Engineer: The target is a bacterial pleckstrin homology domain-containing protein from Flavobacterium, possibly just one domain of it: MFAVFIAIVTMFYFSLQDNQIEINDNIVKIKGNYGINLKTSEIKSIELVNELPKISIKTNGFALQTIKKGKFKTKNGENVKLFINSIKQPIIYITTNNNEKIYYSSKEKSNEEIFDQLKNEMKK

The starting design is a 63-residue minibinder: SAMKAYIRELFADNLSMAQSMLKDALKEAKEEGDDSPAMKADIRMLRWAIKQFKEAIEELDNQ

The predicted pose of the binder on its target:
Amino acid sequence: MFAVFIAIVTMFYFSLQDNQIEINDNIVKIKGNYGINLKTSEIKSIELVNELPKISIKTNGFALQTIKKGKFKTKNGENVKLFINSIKQPIIYITTNNNEKIYYSSKEKSNEEIFDQLKNEMKK
Amino acid sequence: SAMKAYIRELFADNLSMAQSMLKDALKEAKEEGDDSPAMKADIRMLRWAIKQFKEAIEELDNQ
């Protein structure tokens, strides 16, 4: 009863928090809910894009208005991982050597500055 | 029911995520020597959240 209700509220609280990103030591870590770790050696490309692909369904994630986090399937049938914390453009688009497709947007930080940091880490 | 199973899975996923976040926060606090009130509050909040998810799963399992 109360336990289920409190857990739902707690789940919303953590799902709404921005995903902080750490970029150092050849590691890109997207922290927080649904977070992931990537080695720079696993990254194929990093791009800035102005829109998300059209989403068909949420497979394992959180979606409320503009906030989308976790695993989704696009209308083209592709699996994507989203860390979308705001409507801000541009969005950071990362592909891995395994063809994982990751879209990231920070609520609190400049996505252009984060992109520059990612590109600099890839050069090392 | 299907609804109950779905909600249980959501709580289990959130429990796993909170446990991972707590592990990372404890590691960061130790390695960086971060003894700040903000770090302590984050750790307390994560421990509380883990408790809530576990209690909710137990409640669902007892129905």

Where do they meet?

Analyst: All structures and changes in binding here are computed, not measured. The site includes a largely hydrophobic helix at the target's N-terminus, the loop around its N33 and Y34, and nearby strands carrying lysines. The binder's first helix lays F11 against target V4, A7 and I8, and M17 against the loop. Its second helix runs along the target helix, from M45 beside target F14 to E59 at the N-terminus.

Engineer: What does F53K do in the binder's second helix?

Analyst: It is predicted to impair binding. F53 rests against target A7, T10 and M11, whereas the lysine variant has no reliable docked position. A charge is probably hard to accommodate on this mostly nonpolar patch.

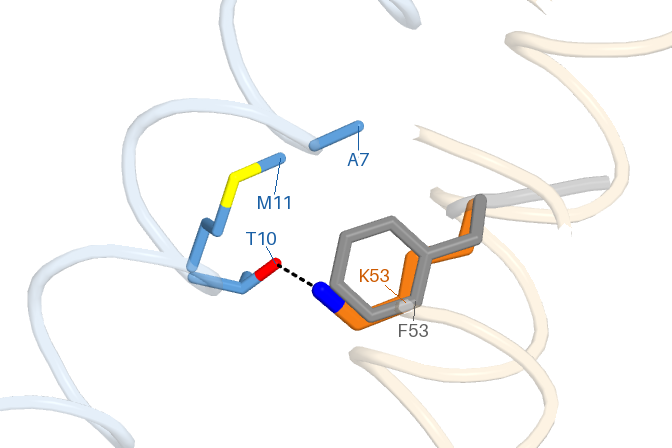
F53K beside target A7, T10 and M11, with the old side chain gray, the new one orange and target residues blue. The close-ups each come from a single predicted structure, whose polar contacts are dashed; the text counts only contacts that most of the models share.

Engineer: And N14F, in the first helix?

Analyst: It ranks about the same, so the starting design stays. The asparagine touches target M11, and the ring adds I8 and F12. But the binder shifts: its F11 leaves target A7 and I8, and its D13 loses a hydrogen bond to target N60. Gains and losses may cancel.

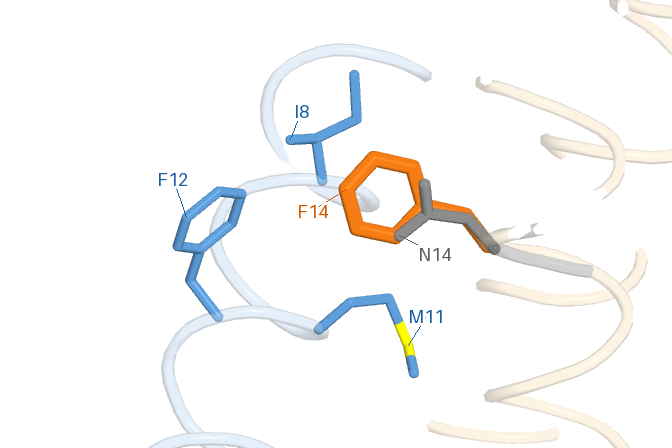
N14F with target I8, M11 and F12, the old binder laid onto the new pose.

Engineer: What if N14F comes with A49N, F53Y and E55A?

Analyst: That gives a large predicted gain and becomes the current lead. Binder F14 now lies against target M11 and F62. Y53 keeps the old ring's contacts with target A7, T10 and M11, N49 still meets target F14, and position 55 only grazes target A3 either way. Binder E28 and E59 also gain hydrogen bonds, to target N37 and the F2 backbone. Since N14F alone is neutral, the others seem to matter, but none can be singled out.

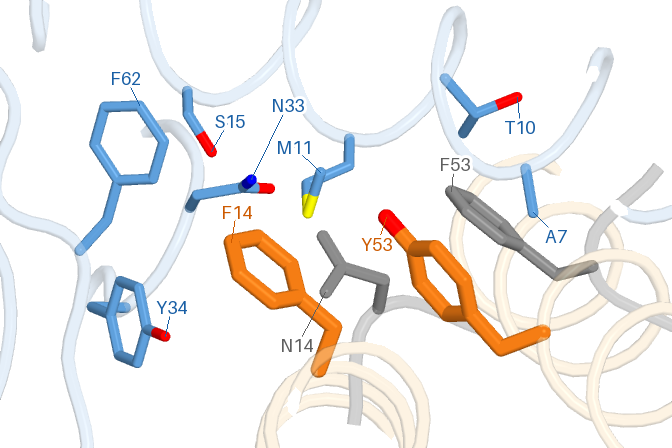
F53Y and N14F among target A7, T10, M11, S15, N33, Y34 and F62.

Engineer: How do E28I and M45V fare on that design?

Analyst: The calculation favors them, and both pass into the current lead. In the first helix, I28 trades the glutamate's hydrogen bond to target N37 for packing against I27 and N37. In the second, V45 touches target F14 just as methionine does. The new hydrophobic contact on the strand is a plausible cause, though the changes are not separated.

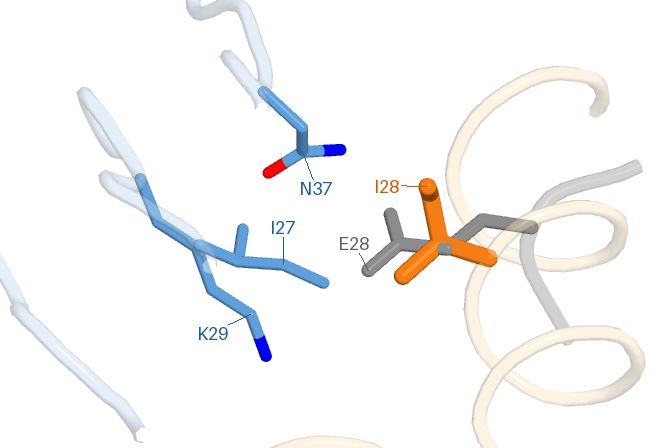
E28I near target I27, K29 and N37.

Engineer: What about D24L, one turn away?

Analyst: It is predicted to impair binding severely. In the current lead, D24 hydrogen-bonds to target N37, and with leucine the binder finds no convincing placement. Leucine cannot make that bond, which suggests this spot needs a polar side chain even though nearby position 28 accepts a hydrophobic one.

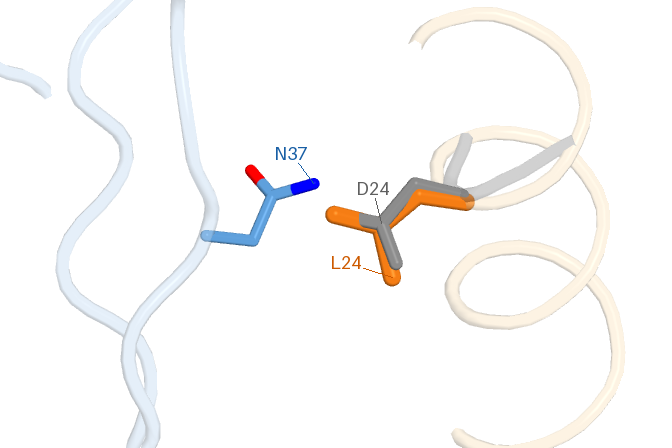
D24L beside target N37, the variant laid onto the earlier design's pose.

Engineer: Take L10I, E31D, E32I and N49D together.

Analyst: They rank far worse. I10 only brushes target M11, which leucine packs against, and D49 loses target F14. D31 keeps the salt bridge to target K39, and I32 stays on target I27. The binder shifts, losing V45's contact with target F14 and D42's salt bridge to target K31. A carboxylate beside an aromatic ring may be part of the trouble.

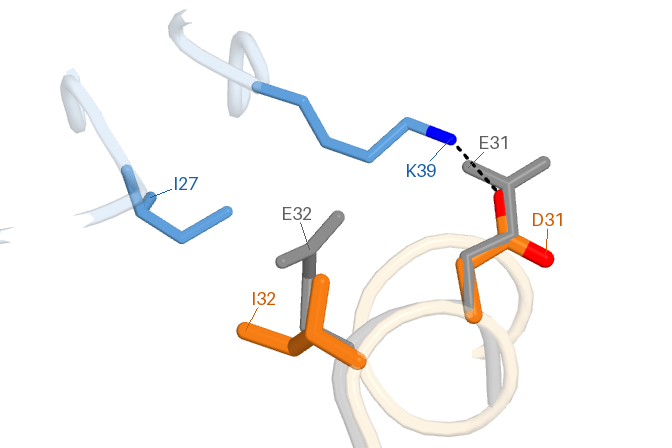
E32I and E31D with target I27 and K39, the old binder laid onto the new pose.

Engineer: What happens with F11Q, M21S, Y53T and A56F?

Analyst: The result is a large predicted loss. Q11 hydrogen-bonds to the backbone of target A7 and keeps M11, but gives up V4 and I8. S21 replaces packing on target N33 and Y34 with backbone hydrogen bonds to that loop. T53 loses the tyrosine's whole patch, while F56 adds target A7 to V4. The new bonds apparently do not repay the lost packing.

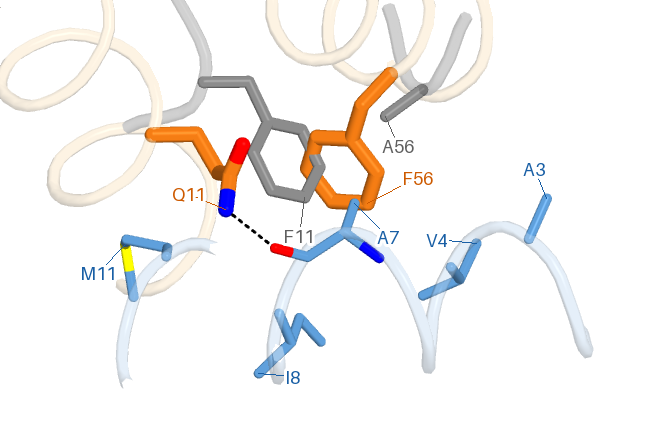
F11Q and A56F along target A3, V4, A7, I8 and M11.

Engineer: And F14S with Y53K?

Analyst: The pair is strongly disfavored by the calculation, with no dependable pose. It removes two rings that meet target M11, one also reaching F62 and the other A7 and T10. Lysine at 53 is already unfavorable alone in the starting design, so the serine need not be responsible.

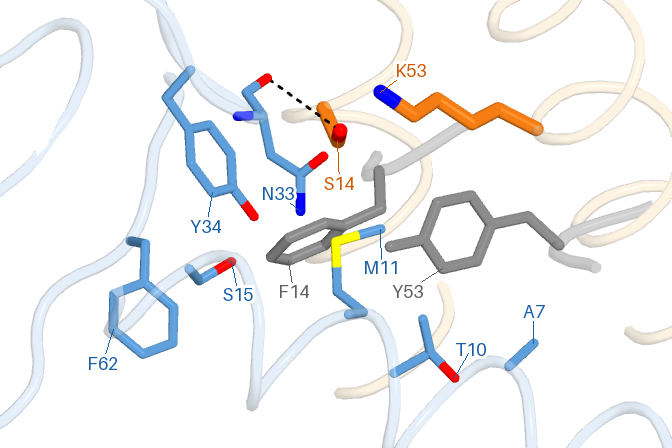
F14S and Y53K with target A7, T10, M11, S15, N33, Y34 and F62.

Engineer: How about F14E, I28P, E31R and W48Y?

Analyst: That variant ranks much worse. E14 keeps target M11 and hydrogen-bonds to N33 and Y34, but leaves F62. P28 loses target I27 and N37, and R31 loses the salt bridge to target K39. Y48 merely skims target I6, whereas tryptophan covers T10 and F14. Proline may also distort the first helix, so there are several possible causes.

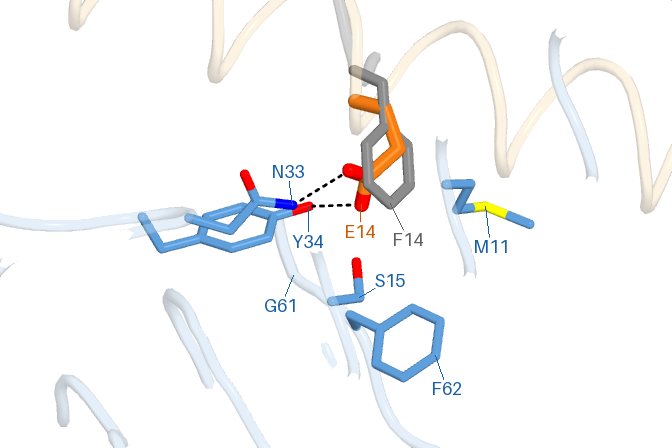
F14E among target M11, S15, N33, Y34, G61 and F62.

Engineer: What comes of F14L, M21L, M39N and D42W?

Analyst: A large predicted loss, and no trustworthy pose. In the current lead, binder F14 meets target M11 and F62, M21 lies on target N33 and Y34, and M39 hardly reaches target K29. D42 pairs with target K31, a salt bridge tryptophan cannot form. The blame cannot be divided among the four.

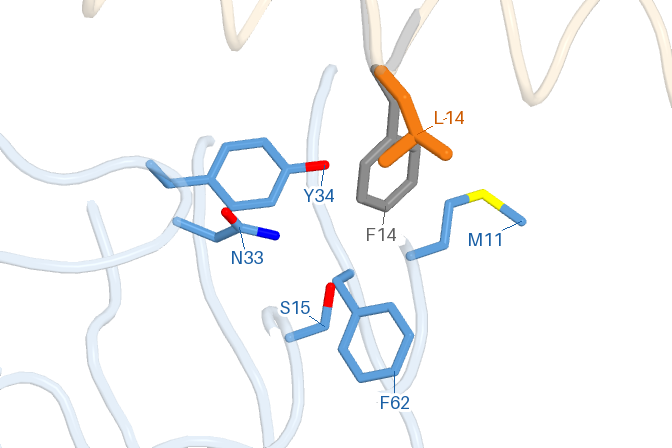
F14L near target M11, S15, N33, Y34 and F62, the variant laid onto the earlier design's pose.

Engineer: What about N49V and E59Y, both in the second helix?

Analyst: They are predicted to impair binding greatly, and the docking becomes uncertain. N49 sits against target F14, while E59 hydrogen-bonds to the target backbone from M1 through V4. The start of a helix exposes backbone NH groups that suit a carboxylate. Losing that cap is a likely cost, though valine may contribute.

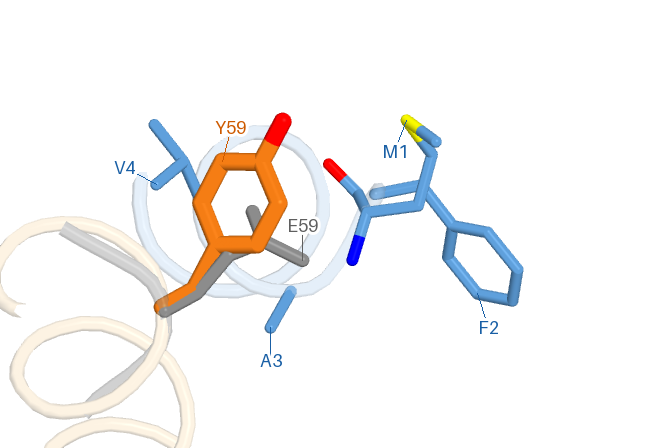
E59Y at target M1, F2, A3 and V4, the variant laid onto the earlier design's pose.

Engineer: And F14Y, E32R, D42M and Q52N?

Analyst: These rank far worse, with no credible placement to inspect. The original residues contact target M11 and F62, I27, K31 and I6, respectively. Methionine removes the acid that pairs with target K31, and arginine brings positive charge toward lysine-bearing strands. Either could hurt, so the tyrosine cannot be judged separately.

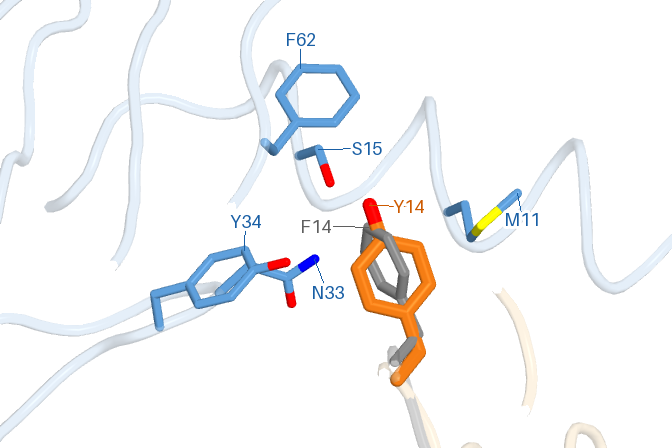
F14Y near target M11, S15, N33, Y34 and F62, the variant laid onto the earlier design's pose.

Engineer: What does F11L do alone?

Analyst: It is predicted to improve binding and joins the current lead. The phenylalanine touches target V4, A7, I8 and M11, while leucine keeps only M11, so the contacts do not explain the gain. A smaller hydrophobic side chain may simply fit more comfortably between the helices.

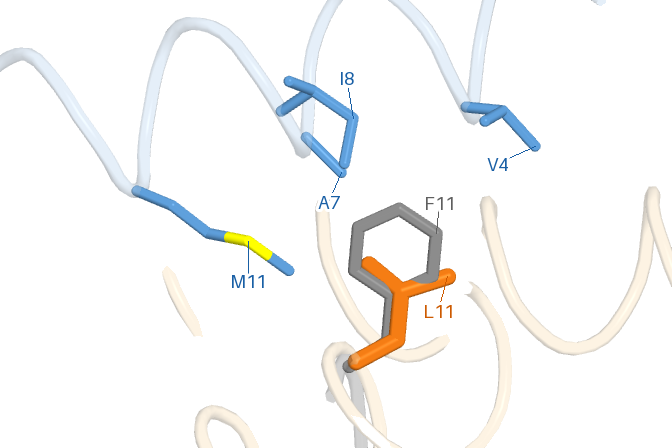
F11L against target V4, A7, I8 and M11.

Engineer: From there, what about L10F, F14A, E31D and D34Q?

Analyst: The ranking is essentially unchanged, and the current lead stays. F10 adds target F12 to M11, while A14 keeps M11 but loses F62. D31 and the loop residue Q34 give up salt bridges to target K39 and K29, and binder D24 loses its bond to target N37. The new ring might compensate, but in this combination none of those lost contacts is essential.

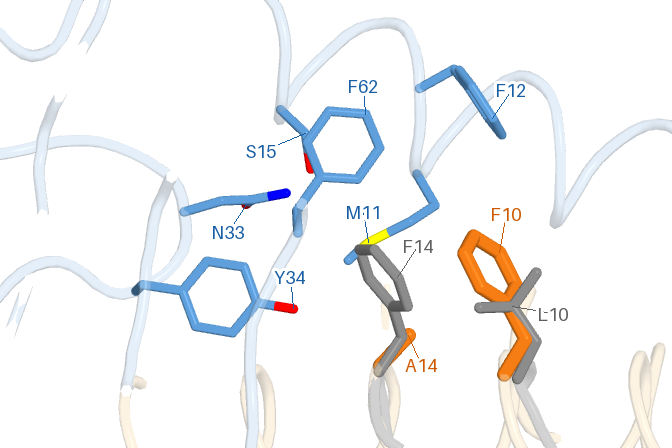
F14A and L10F with target M11, F12, S15, N33, Y34 and F62.

Engineer: Suppose L10F comes with F14L, E59D and L60E.

Analyst: That is heavily disfavored, and the binder docks differently. F10 moves from target M11 to I8, and L14 meets I8 and M11 without F62. D59 loses the backbone hydrogen bonds at the target's N-terminus, and E60 loses target V4. Aspartate may be too short to cap that helix, and glutamate is a poor partner for valine, though neither is tested alone.

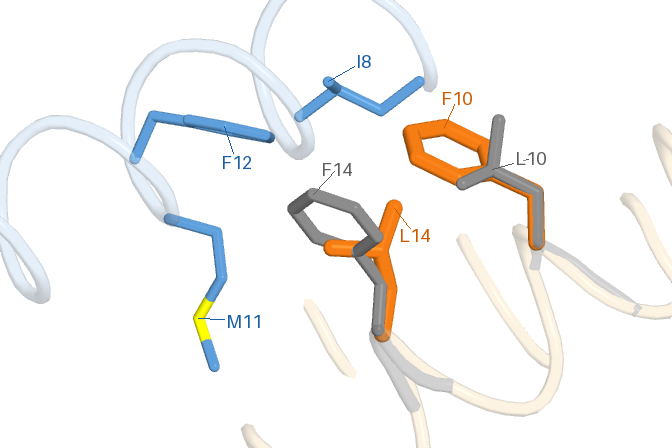
F14L and L10F near target I8, M11 and F12, the old binder laid onto the new pose.

Engineer: What does A2P do?

Analyst: It makes no real difference to the prediction and is not kept. Neither residue has a lasting contact with the target, and proline is generally tolerated in a helix's first turn.

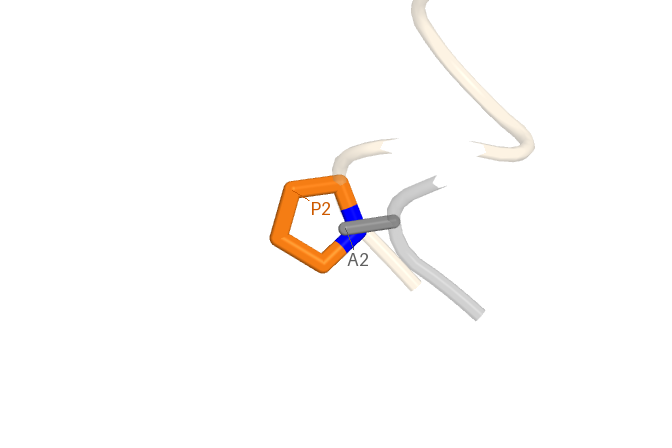
A2P, with no target residue close enough to be drawn.

Engineer: And S20N?

Analyst: It ranks level with the current lead, which stays. This first-helix position makes no stable target contact with either small polar side chain, so there is probably little to gain or lose.

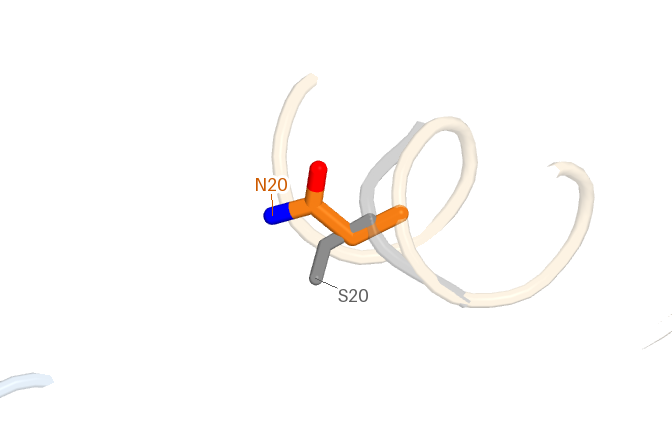
S20N, with no target residue near enough to be shown.

Engineer: What about L10P?

Analyst: The calculation is indifferent, and leucine stays. It packs against target M11, which proline only grazes, suggesting that this contact contributes little. Proline usually strains the interior of a helix, so the tolerance deserves some caution.

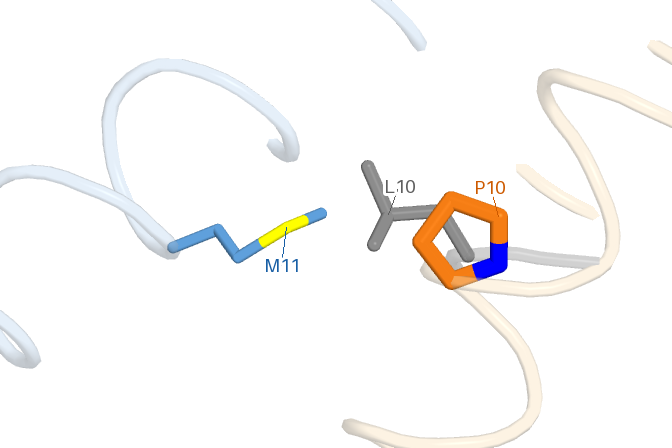
L10P beside target M11.

Engineer: How do E31K and N49Y fare?

Analyst: They bring a large predicted loss. Binder K31 puts a positive charge next to target K39, replacing a salt bridge. Y49 still touches target F14, but binder D34 and D42 lose their bridges to target K29 and K31. Since the K39 bridge can be lost without a net penalty, repulsion or the tyrosine's bulk seems a likelier cause than its absence.

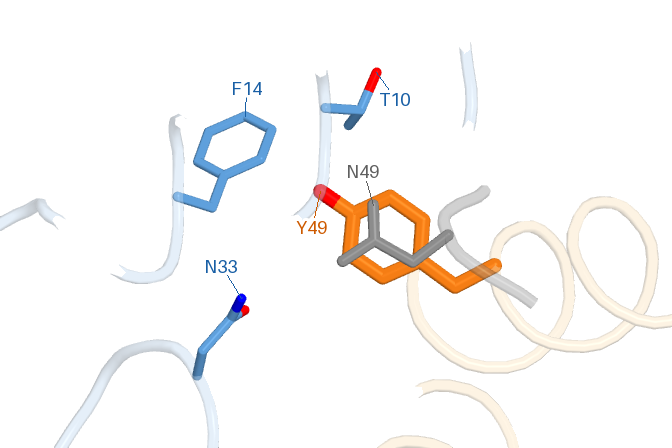
N49Y with target T10, F14 and N33.

Engineer: Which design comes out best overall?

Analyst: The one carrying F11L, N14F, E28I, M45V, A49N, F53Y and E55A. It ranks far better than the start and has a confidently predicted interface: SAMKAYIRELLADFLSMAQSMLKDALKIAKEEGDDSPAMKADIRVLRWNIKQYKAAIEELDNQ

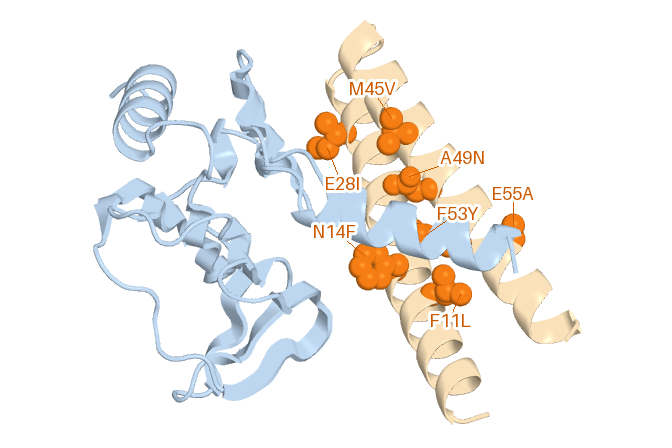
The whole final complex, target pale blue and binder pale orange, with side chains that differ from the start as orange spheres.

Engineer: So what does this target want from a binder?

Analyst: The predictions favor nonpolar cover along its N-terminal helix, with polar contacts at the edges. On the binder, that means an aromatic ring at 53 over target A7, T10 and M11, and leucine rather than phenylalanine at 11. Binder F14 reaches target M11 and F62, though alanine is tolerated in one combination. Binder V45, W48 and N49 lie by target T10 and F14, M17 and M21 cover the N33–Y34 loop, I28 meets target I27, and L60 meets target V4.

At the edges, the calculation prefers aspartate to leucine at 24, beside target N37. The best design also keeps E59 capping the target helix and D42 paired with target K31, and every variant replacing either ranks far worse, although always alongside other changes. Binder positions 2, 10 and 20 look permissive.

The clearest things to avoid are lysine at 53 and leucine at 24. Combined changes also argue against positive charge at 31, facing target K39, and against charged or bulky replacements at 49.